Designing a minibinder against a DndE family protein

The site on this DndE family protein from Bacillaceae poses a mixed chemical problem. Its largely helical surface sets aliphatic and aromatic side chains among histidines, asparagines and charged groups, so a binder must cover nonpolar patches while accommodating their polar neighbours. All structures and binding changes here come from computation, and none has been checked by experiment.

Target sequence: MARIKLSKQGFTYLSVIMAELGMELGEGKKNERPDALRIAFAKGLTADSLPDENEKKDWSDFEAPTTAIAKENNLLLFKHLMINRLGKKIPDEEIEKYISLFIDHGLKVMYQEIQNLTHMDNYIIYLWEKHANMIK

Starting minibinder: NDDDFKLEVEVEDDEVIVRLNIDGKEYVFKLVEDEDGDFDEFTYDSDDDNPEDYEKILRLAVLLFSLFNVKPDEIEEAIKKLFQ

Here is the predicted structure of the unmutated complex.
Amino acid sequence: MARIKLSKQGFTYLSVIMAELGMELGEGKKNERPDALRIAFAKGLTADSLPDENEKKDWSDFEAPTTAIAKENNLLLFKHLMINRLGKKIPDEEIEKYISLFIDHGLKVMYQEIQNLTHMDNYIIYLWEKHANMIK
Amino acid sequence: NDDDFKLEVEVEDDEVIVRLNIDGKEYVFKLVEDEDGDFDEFTYDSDDDNPEDYEKILRLAVLLFSLFNVKPDEIEEAIKKLFQ
């Protein structure tokens, strides 16, 4: 079964990003890592830059099924958003590869944004206001 | 209001229909799978704005809903403060 992967750098960024989003991984608490990965995927899609498909990445041991990121109908939507963003077809057998590339890209972009925040900033409100203003 | 931010994805006869409500504006997208994966038809039922890049709007909407699904109370509270 094809799996979603993260670079070692992306996996490290994920811990920082989850902390800034107020997300927890704990005994007896909801596992919020899939939520963070969905946010990162969407952030990668919306970023001004595209992921570098030709970059050789140092992949981590992290793997997740695509169903953790995109349930049935959403997977079709995400496929078409990636095709549109890249301007090219994506074979069905490569969907997980591109989801992984966009997630990893989103993690990098989010980490860069977090490095520029002040202590008084709230990252999820920052994200909301930034991107809601782009729709007007 | 519970429906201020709502994203629905429906699949019928190989078409993907996305219904999006953001802050009182409604957008309806039809995605027809072709060689390039382009959206086939756009409509939105609001102030009659016709942005040039509906696919950019949909990418942004996916992000906004992913944030809202995780922290709905914080986002709703921030919106309410704007109207106080």
């Amino acid at each position: 079964m094809a799996r979603i992967k993260l670079s070692k750098q992306g996996f490290t960024y994920l811990s920082v990003i989850m902390a800034e989003l107020g997300m927890e991984l704990g005994e007896g608490k909801k596992n919020e890592r899939p939520d963070a990965l969905r946010i990162a995927f969407a952030k990668g899609l919306t970023a001004d830059s595209l992921p570098d498909e030709n970059e050789k990445k140092d992949w981590s041991d992290f793997e997740a099924p695509t169903t953790a990121i995109a349930k049935e109908n959403n997977l079709l939507l995400f496929k078409h958003l990636m095709i549109n963003r890249l301007g090219k077809k994506i074979p069905d057998e490569e969907i997980e590869k591109y989801i992984s590339l966009f997630i990893d890209h989103g993690l990098k972009v989010m980490y860069q944004e977090i490095q520029n925040l002040t202590h008084m900033d709230n990252y999820i409100i920052y994200l909301w206001e930034k991107h809601a203003n782009m729709i007007k | 209001n519970d429906d201020d931010f709502k994203l629905e994805v429906e699949v019928e006869d190989d078409e993907v229909i996305v219904r999006l409500n953001i802050d009182g504006k409604e957008y309806v997208f039809k995605l027809v799978e072709d060689e390039d994966g382009d959206f086939d038809e756009f409509t939105y039922d609001s102030d009659d704005d016709n942005p040039e890049d509906y696919e950019k709007i949909l990418r942004l909407a996916v992000l906004l809903f992913s944030l809202f699904n995780v922290k709905p109370d914080e986002i709703e509270e921030a919106i309410k403060k704007l109207f106080q």

Each candidate is made by changing the best design so far, initially the starting binder, and is compared with it.

1. True or false: R59H/K71I changes predicted binding very little. Prediction: False; binding deteriorates. In the binder's first helix, R59 touches target L45 and R85 and hydrogen-bonds to N84. The pose shifts, and H59 instead meets target T46, M134 and I135 and bonds to H131. In the following loop, I71 loses the lysine's contact with target I124 and its bond to the G22 backbone. Either change could be responsible, and both are dropped.

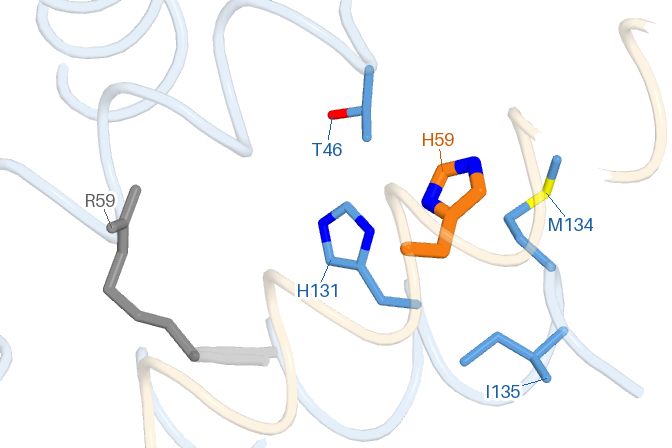
R59H near target T46, H131, M134 and I135, with the old binder laid onto the new pose; close-ups show old side chains gray, new ones orange and target residues blue. Dashes in these pictures mark polar contacts in a single prediction; a bond that most other predictions lack is treated as absent in the text.

2. Is L63N neutral for predicted binding? Prediction: No, it is highly detrimental. Binder L63, in the first helix, nestles against target A42, K43, T46 and H131. With asparagine, no reliable complex emerges, probably because a polar amide suits this enclosed spot poorly. Leucine stays.

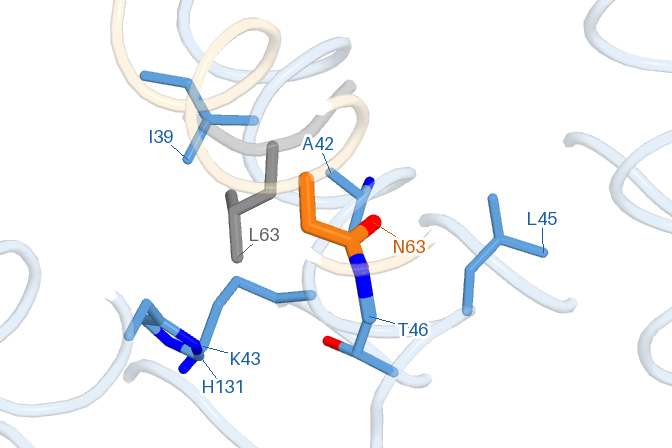
L63N beside target A42, K43, T46 and H131.

3. Should L63R/I79Y be avoided? Prediction: Yes, binding drops sharply, and the binder cannot be placed with confidence. Arginine brings length and positive charge near target K43, while tyrosine enlarges a second-helix residue that rests on target W128. Either might disrupt the fit, and neither is kept.

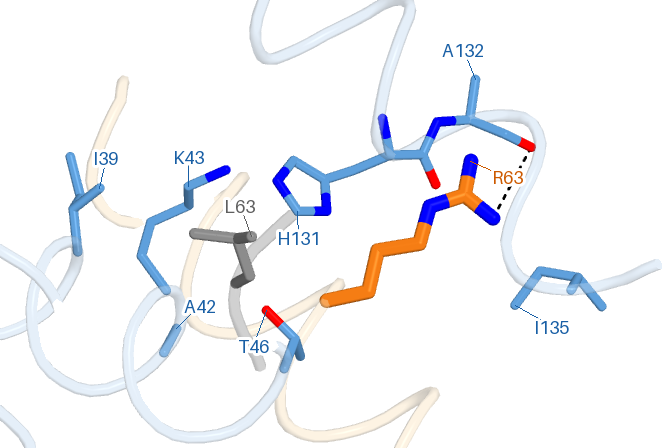
L63R among target A42, K43, T46 and H131.

4. Is the computed effect of L64F on affinity positive, negative or null? Prediction: Negative. Binder L64 fits among target W128, H131, A132 and I135. Phenylalanine is also hydrophobic, yet leaves the pose uncertain, suggesting that its rigid ring is too bulky here. It is discarded.

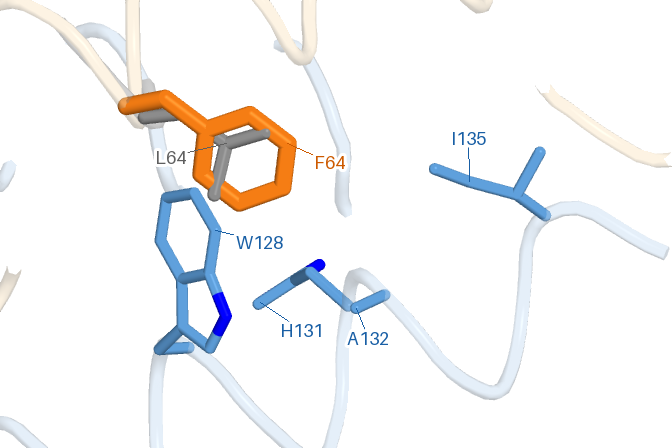
L64F with target W128, H131, A132 and I135.

5. Does L60H improve predicted binding? Prediction: Yes, binding improves. Binder L60, in the first helix, touches target T46, H131, M134 and I135. Histidine still lies against T46, M134 and I135 but now hydrogen-bonds to H131, plausibly gaining from a ring that offers both surface and a polar partner. Binder D34 also gains a salt bridge to target K89. L60H is carried forward.

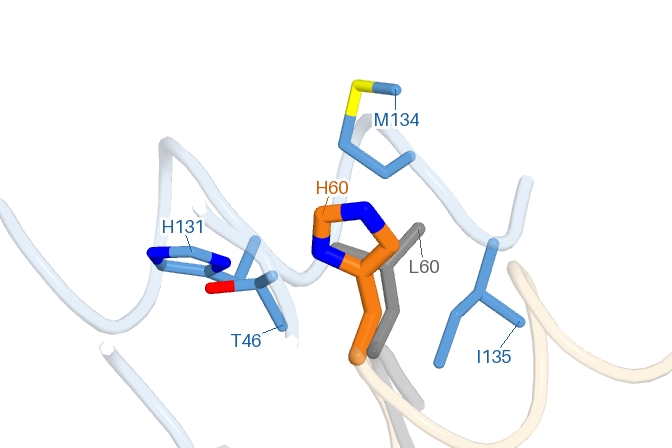
L60H alongside target T46, H131, M134 and I135.

6. What is the verdict on V18F/D40L: tighter, looser or the same? Prediction: Looser. Binder V18, on the second strand, touches target L77, whereas phenylalanine finds no lasting partner. In a binder loop, D40L trades a salt bridge with target K89 for a backbone hydrogen bond to N74, and binder D34 and D36 lose their bridges to K89 too. The cost cannot be assigned to one change, and both are dropped.

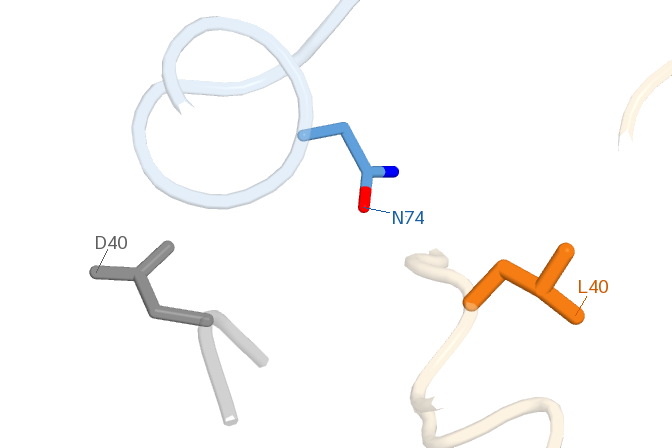
D40L near target N74, with the old binder laid onto the new pose.

7. True or false: D38Y/E55R/A61E/E74P hardly alters modelled binding. Prediction: False; binding deteriorates greatly, with no dependable pose. Beforehand, binder D38 touches target I83 and K89, and binder E55 touches target N84, while the other two positions only graze the target. Charge reversal at 55, new charge at 61 and proline in the second helix are all plausible liabilities. None is retained.

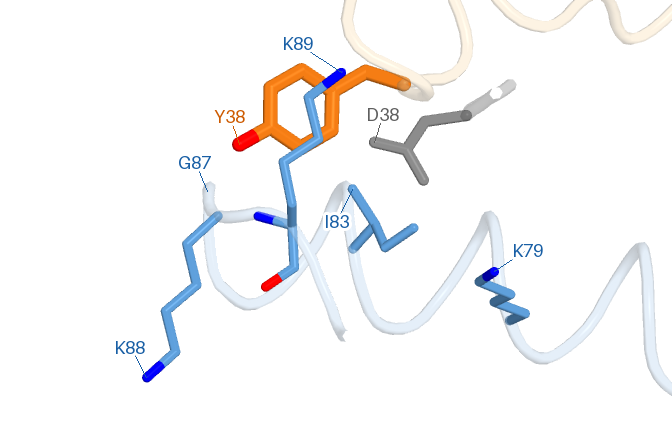
D38Y near target K79, I83 and K89, with the variant laid onto the earlier design's pose.

8. Is D49K/N50S/L63V/K71F neutral for predicted binding? Prediction: No, it is beneficial. Binder loop positions 49 and 50 have no persistent target contact before or after. V63 preserves the leucine's contacts with target A42, K43 and H131. F71 gives up the bond to the target G22 backbone but reaches L21 and M23 as well as I124, a nonpolar patch that should suit a ring. Binder E55 and the D40 backbone gain hydrogen bonds to target H80. No single change can take the credit, and all four are carried forward.

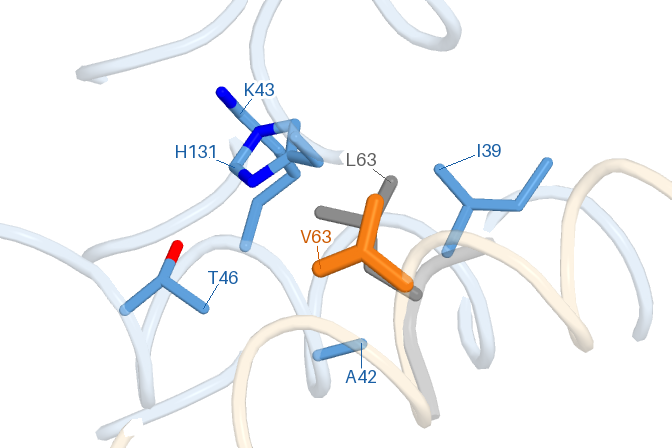
L63V facing target A42, K43 and H131.

9. Should D40I/A78Y be avoided? Prediction: Not necessarily; binding is about the same. Binder I40 loses the salt bridge to target K89 but touches H80 and keeps the backbone bond to it. In the second helix, Y78 extends the alanine's contact with target I125 to W128 and E129, hydrogen-bonding to the latter. Binder F39 loses its hold on target L76 and H80, so gains and losses may cancel. Neither change is adopted.

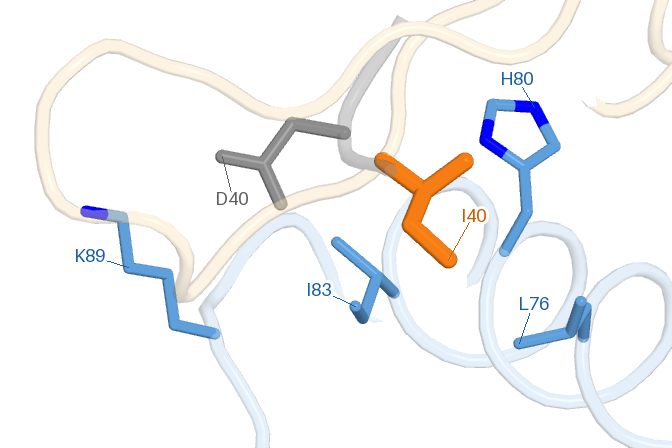
D40I with target L76, H80, I83 and K89.

10. Is the computed effect of D40I alone positive, negative or null? Prediction: Essentially null. The binder loop exchanges its backbone bond to target H80 and this salt bridge to K89 for nonpolar contact with I83 and K89. The bridge appears replaceable, perhaps because it is exposed to water. D40 stays.

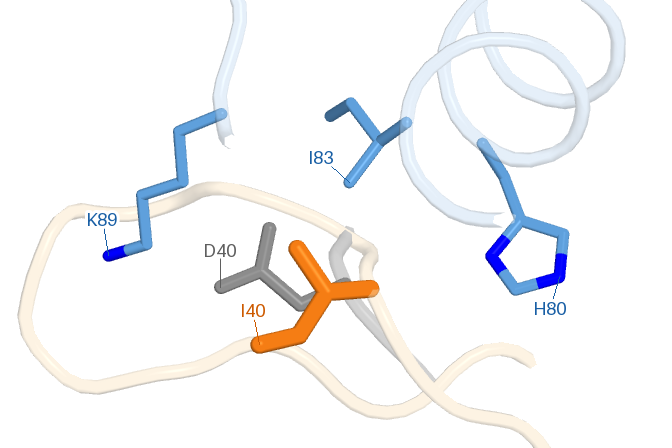
D40I beside target H80, I83 and K89.

11. Does Y27M/A78V improve predicted binding? Prediction: No, binding is on a par. Binder Y27, on the third strand, only brushes target I135, and methionine makes no regular contact. V78 touches target I125 just as alanine does. Both positions seem peripheral, and neither change is kept.

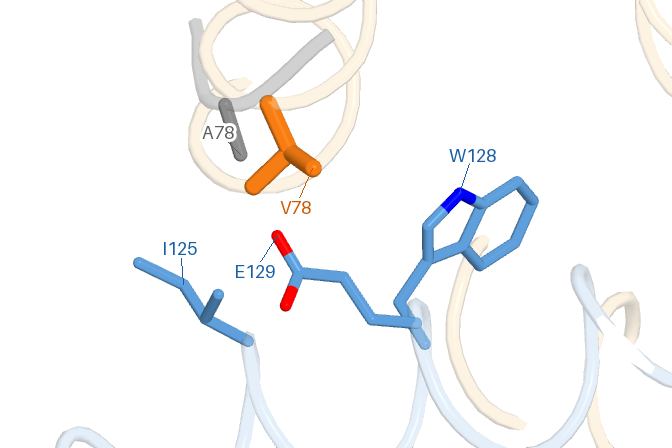
A78V near target I125, W128 and E129.

12. Is F39K/E41R/F42I/F71Y predicted to bind more tightly, more loosely or the same? Prediction: About the same. Binder residue 39 moves from target L76 and H80 to N84 and G87. On the fourth strand, residue 41 loses a faint contact with target H80, and residue 42 switches from H80 to N84. Y71 still touches target M23 and I124 and hydrogen-bonds to the L21 backbone. This rearrangement brings no net gain and is set aside.

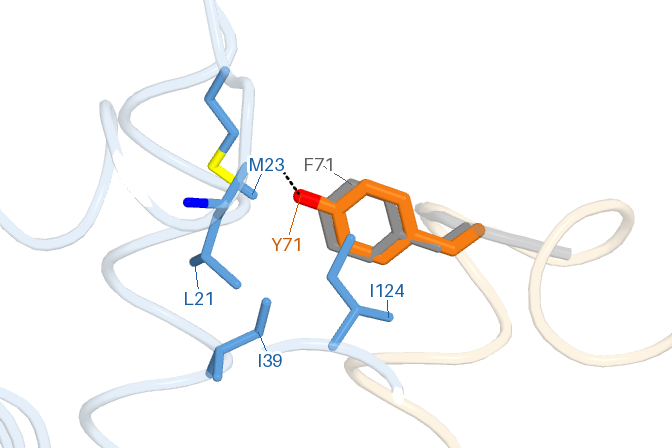
F71Y among target L21, M23, I39 and I124.

13. True or false: D14E/F42M leaves predicted binding almost unchanged. Prediction: False; binding improves. Binder loop residue 14 has no stable target contact in either form, and M42 leans on target H80 as phenylalanine does. Flexible methionine may fit better, but the contacts do not explain the gain. Both changes are carried forward.

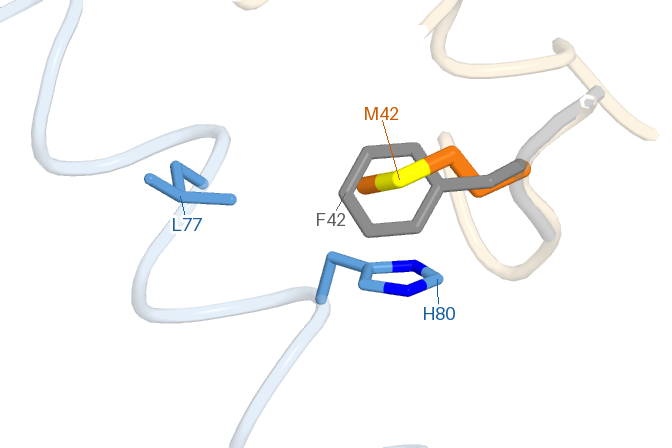
F42M next to target L77 and H80.

14. Is V9L/E55S/L58V/H60Q neutral for modelled binding? Prediction: No, it is very detrimental. On the binder's first strand, L9 loses the valine's contact and backbone bond with target N73, touching N74 and L77 instead. S55 bonds to target N84 but loses the glutamate's bond to H80. V58 sits closer against target L81, and Q60 reproduces the histidine's contacts. Binder L7 and V18 also leave target L77. The damage may therefore lie around target N73 to H80, and all four changes are dropped.

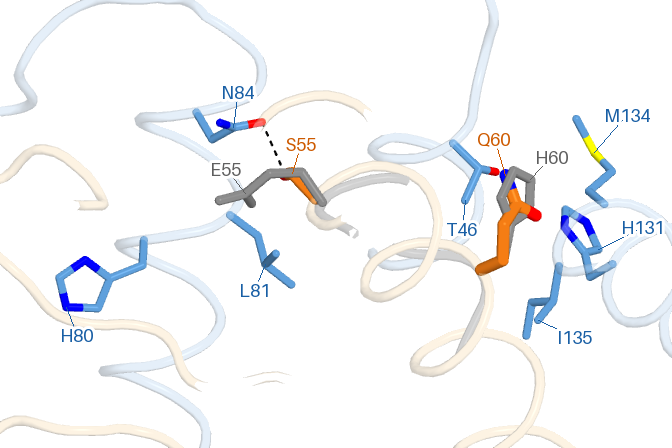
H60Q and E55S with target T46, H80, N84, H131, M134 and I135.

15. Should D40I be avoided in the current background? Prediction: Not necessarily; it is again roughly neutral. Binder I40 keeps the aspartate's contacts with target I83 and K89, without the salt bridge or the backbone bond to H80. This supports a tolerant position, though D40 is retained.

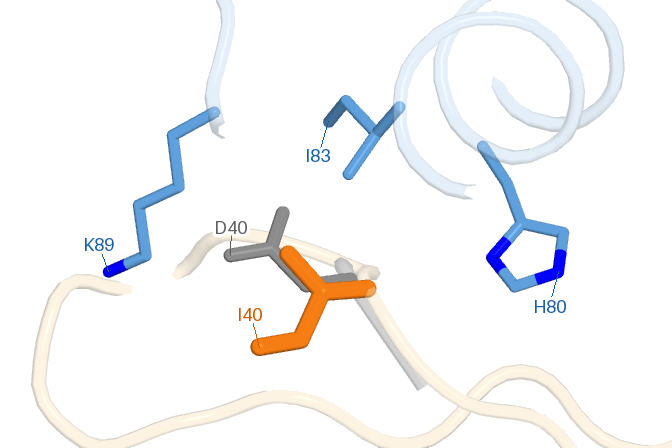
D40I in the current background, near target H80, I83 and K89.

16. Is the computed effect of V9Y/E55Q positive, negative or null? Prediction: Strongly negative. Binder Y9 still touches target N73 and L77 but loses the backbone bond to N73. Q55 bonds to target N84 instead of H80. Binder L7 and V18 again leave target L77, and binder L31 leaves target L76. The larger ring may pry the sheet away, or the missing carboxylate may matter. Neither change is kept.

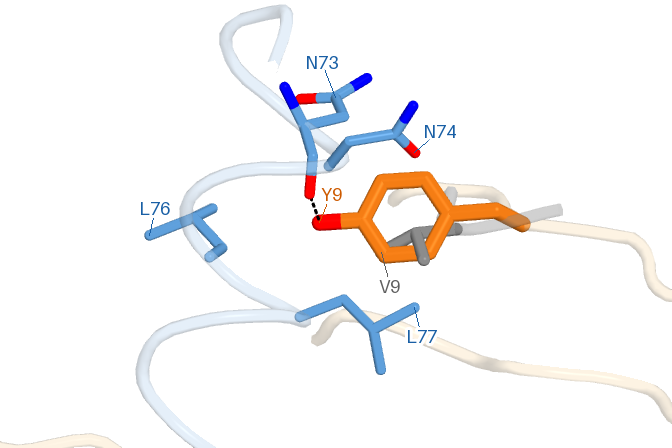
V9Y beside target N73, N74, L76 and L77.

17. Does L31F/E55T improve predicted binding? Prediction: No, binding declines steeply. On the binder's third strand, F31 keeps contact with target H80 but swaps L76 for L77. T55 touches only target N84, and binder M42 also loses target H80. Weakened contact with that histidine is a plausible cause, although the two changes are not separated. Both are discarded.

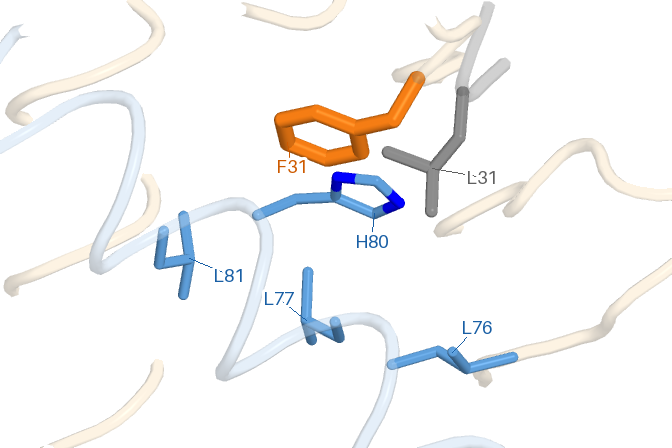
L31F among target L76, L77, H80 and L81.

18. What is the verdict on F5L/F39G/D40N/E74V: tighter, looser or the same? Prediction: About the same. Binder L5 preserves the first strand's contact with target W128. G39 gives up target L76 and H80, while N40 loses the K89 salt bridge but hydrogen-bonds to both the backbone and side chain of H80, perhaps compensating. Binder position 74 remains marginal. These changes are not adopted.

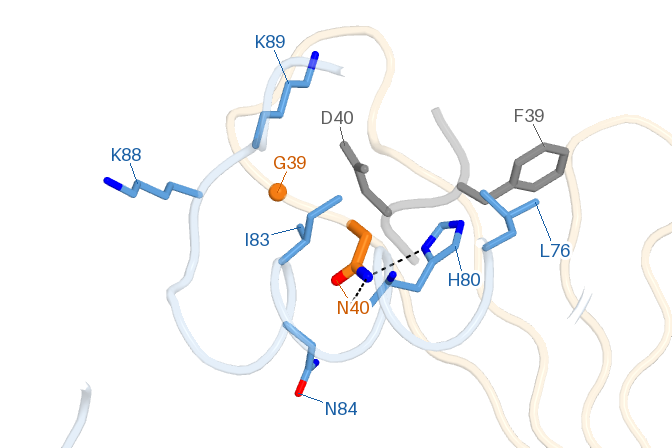
D40N and F39G near target L76, H80, I83, N84 and K89.

The best design overall is candidate 13, carrying D14E/F42M/D49K/N50S/L60H/L63V/K71F. It is predicted to bind far better than the start, with a confidently modelled interface.

Final sequence: NDDDFKLEVEVEDEEVIVRLNIDGKEYVFKLVEDEDGDFDEMTYDSDDKSPEDYEKILRHAVVLFSLFNVFPDEIEEAIKKLFQ

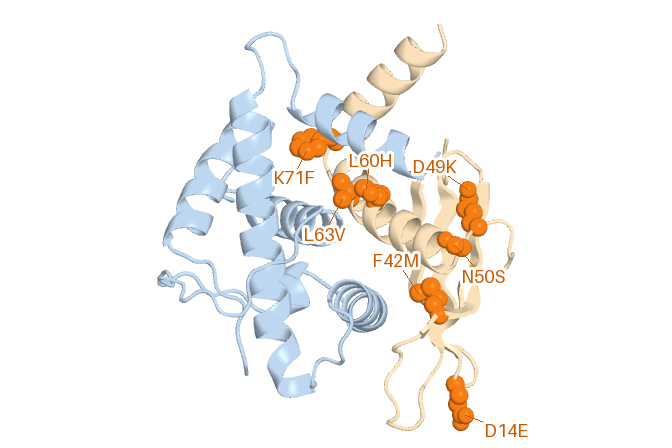
The whole final complex, with the target pale blue, the binder pale orange and side chains that differ from the start as orange spheres.

The predictions favor a binder whose first helix lays closely fitting nonpolar side chains on the target: valine or leucine at 63 against A42, K43 and H131, and leucine at 64 and 67 against W128. Histidine at binder position 60, bonding to target H131, is the one improvement isolated to a single change. An aromatic ring at 71 appears to suit target M23 and I124. The binder's sheet covers target L76, L77 and H80 with aliphatic residues, including V9, V18, L31 and M42. Glutamate at 55, bonding to target H80, looks worth keeping: every candidate replacing it has far weaker predicted binding, though each carries other changes.

The predictions argue against asparagine, and possibly arginine, at 63 and against phenylalanine at 64. Less certainly, they disfavor larger side chains at 9, 18 and 31. Binder positions 39, 40 and 78 appear tolerant, and extra contacts there do not necessarily raise computed affinity.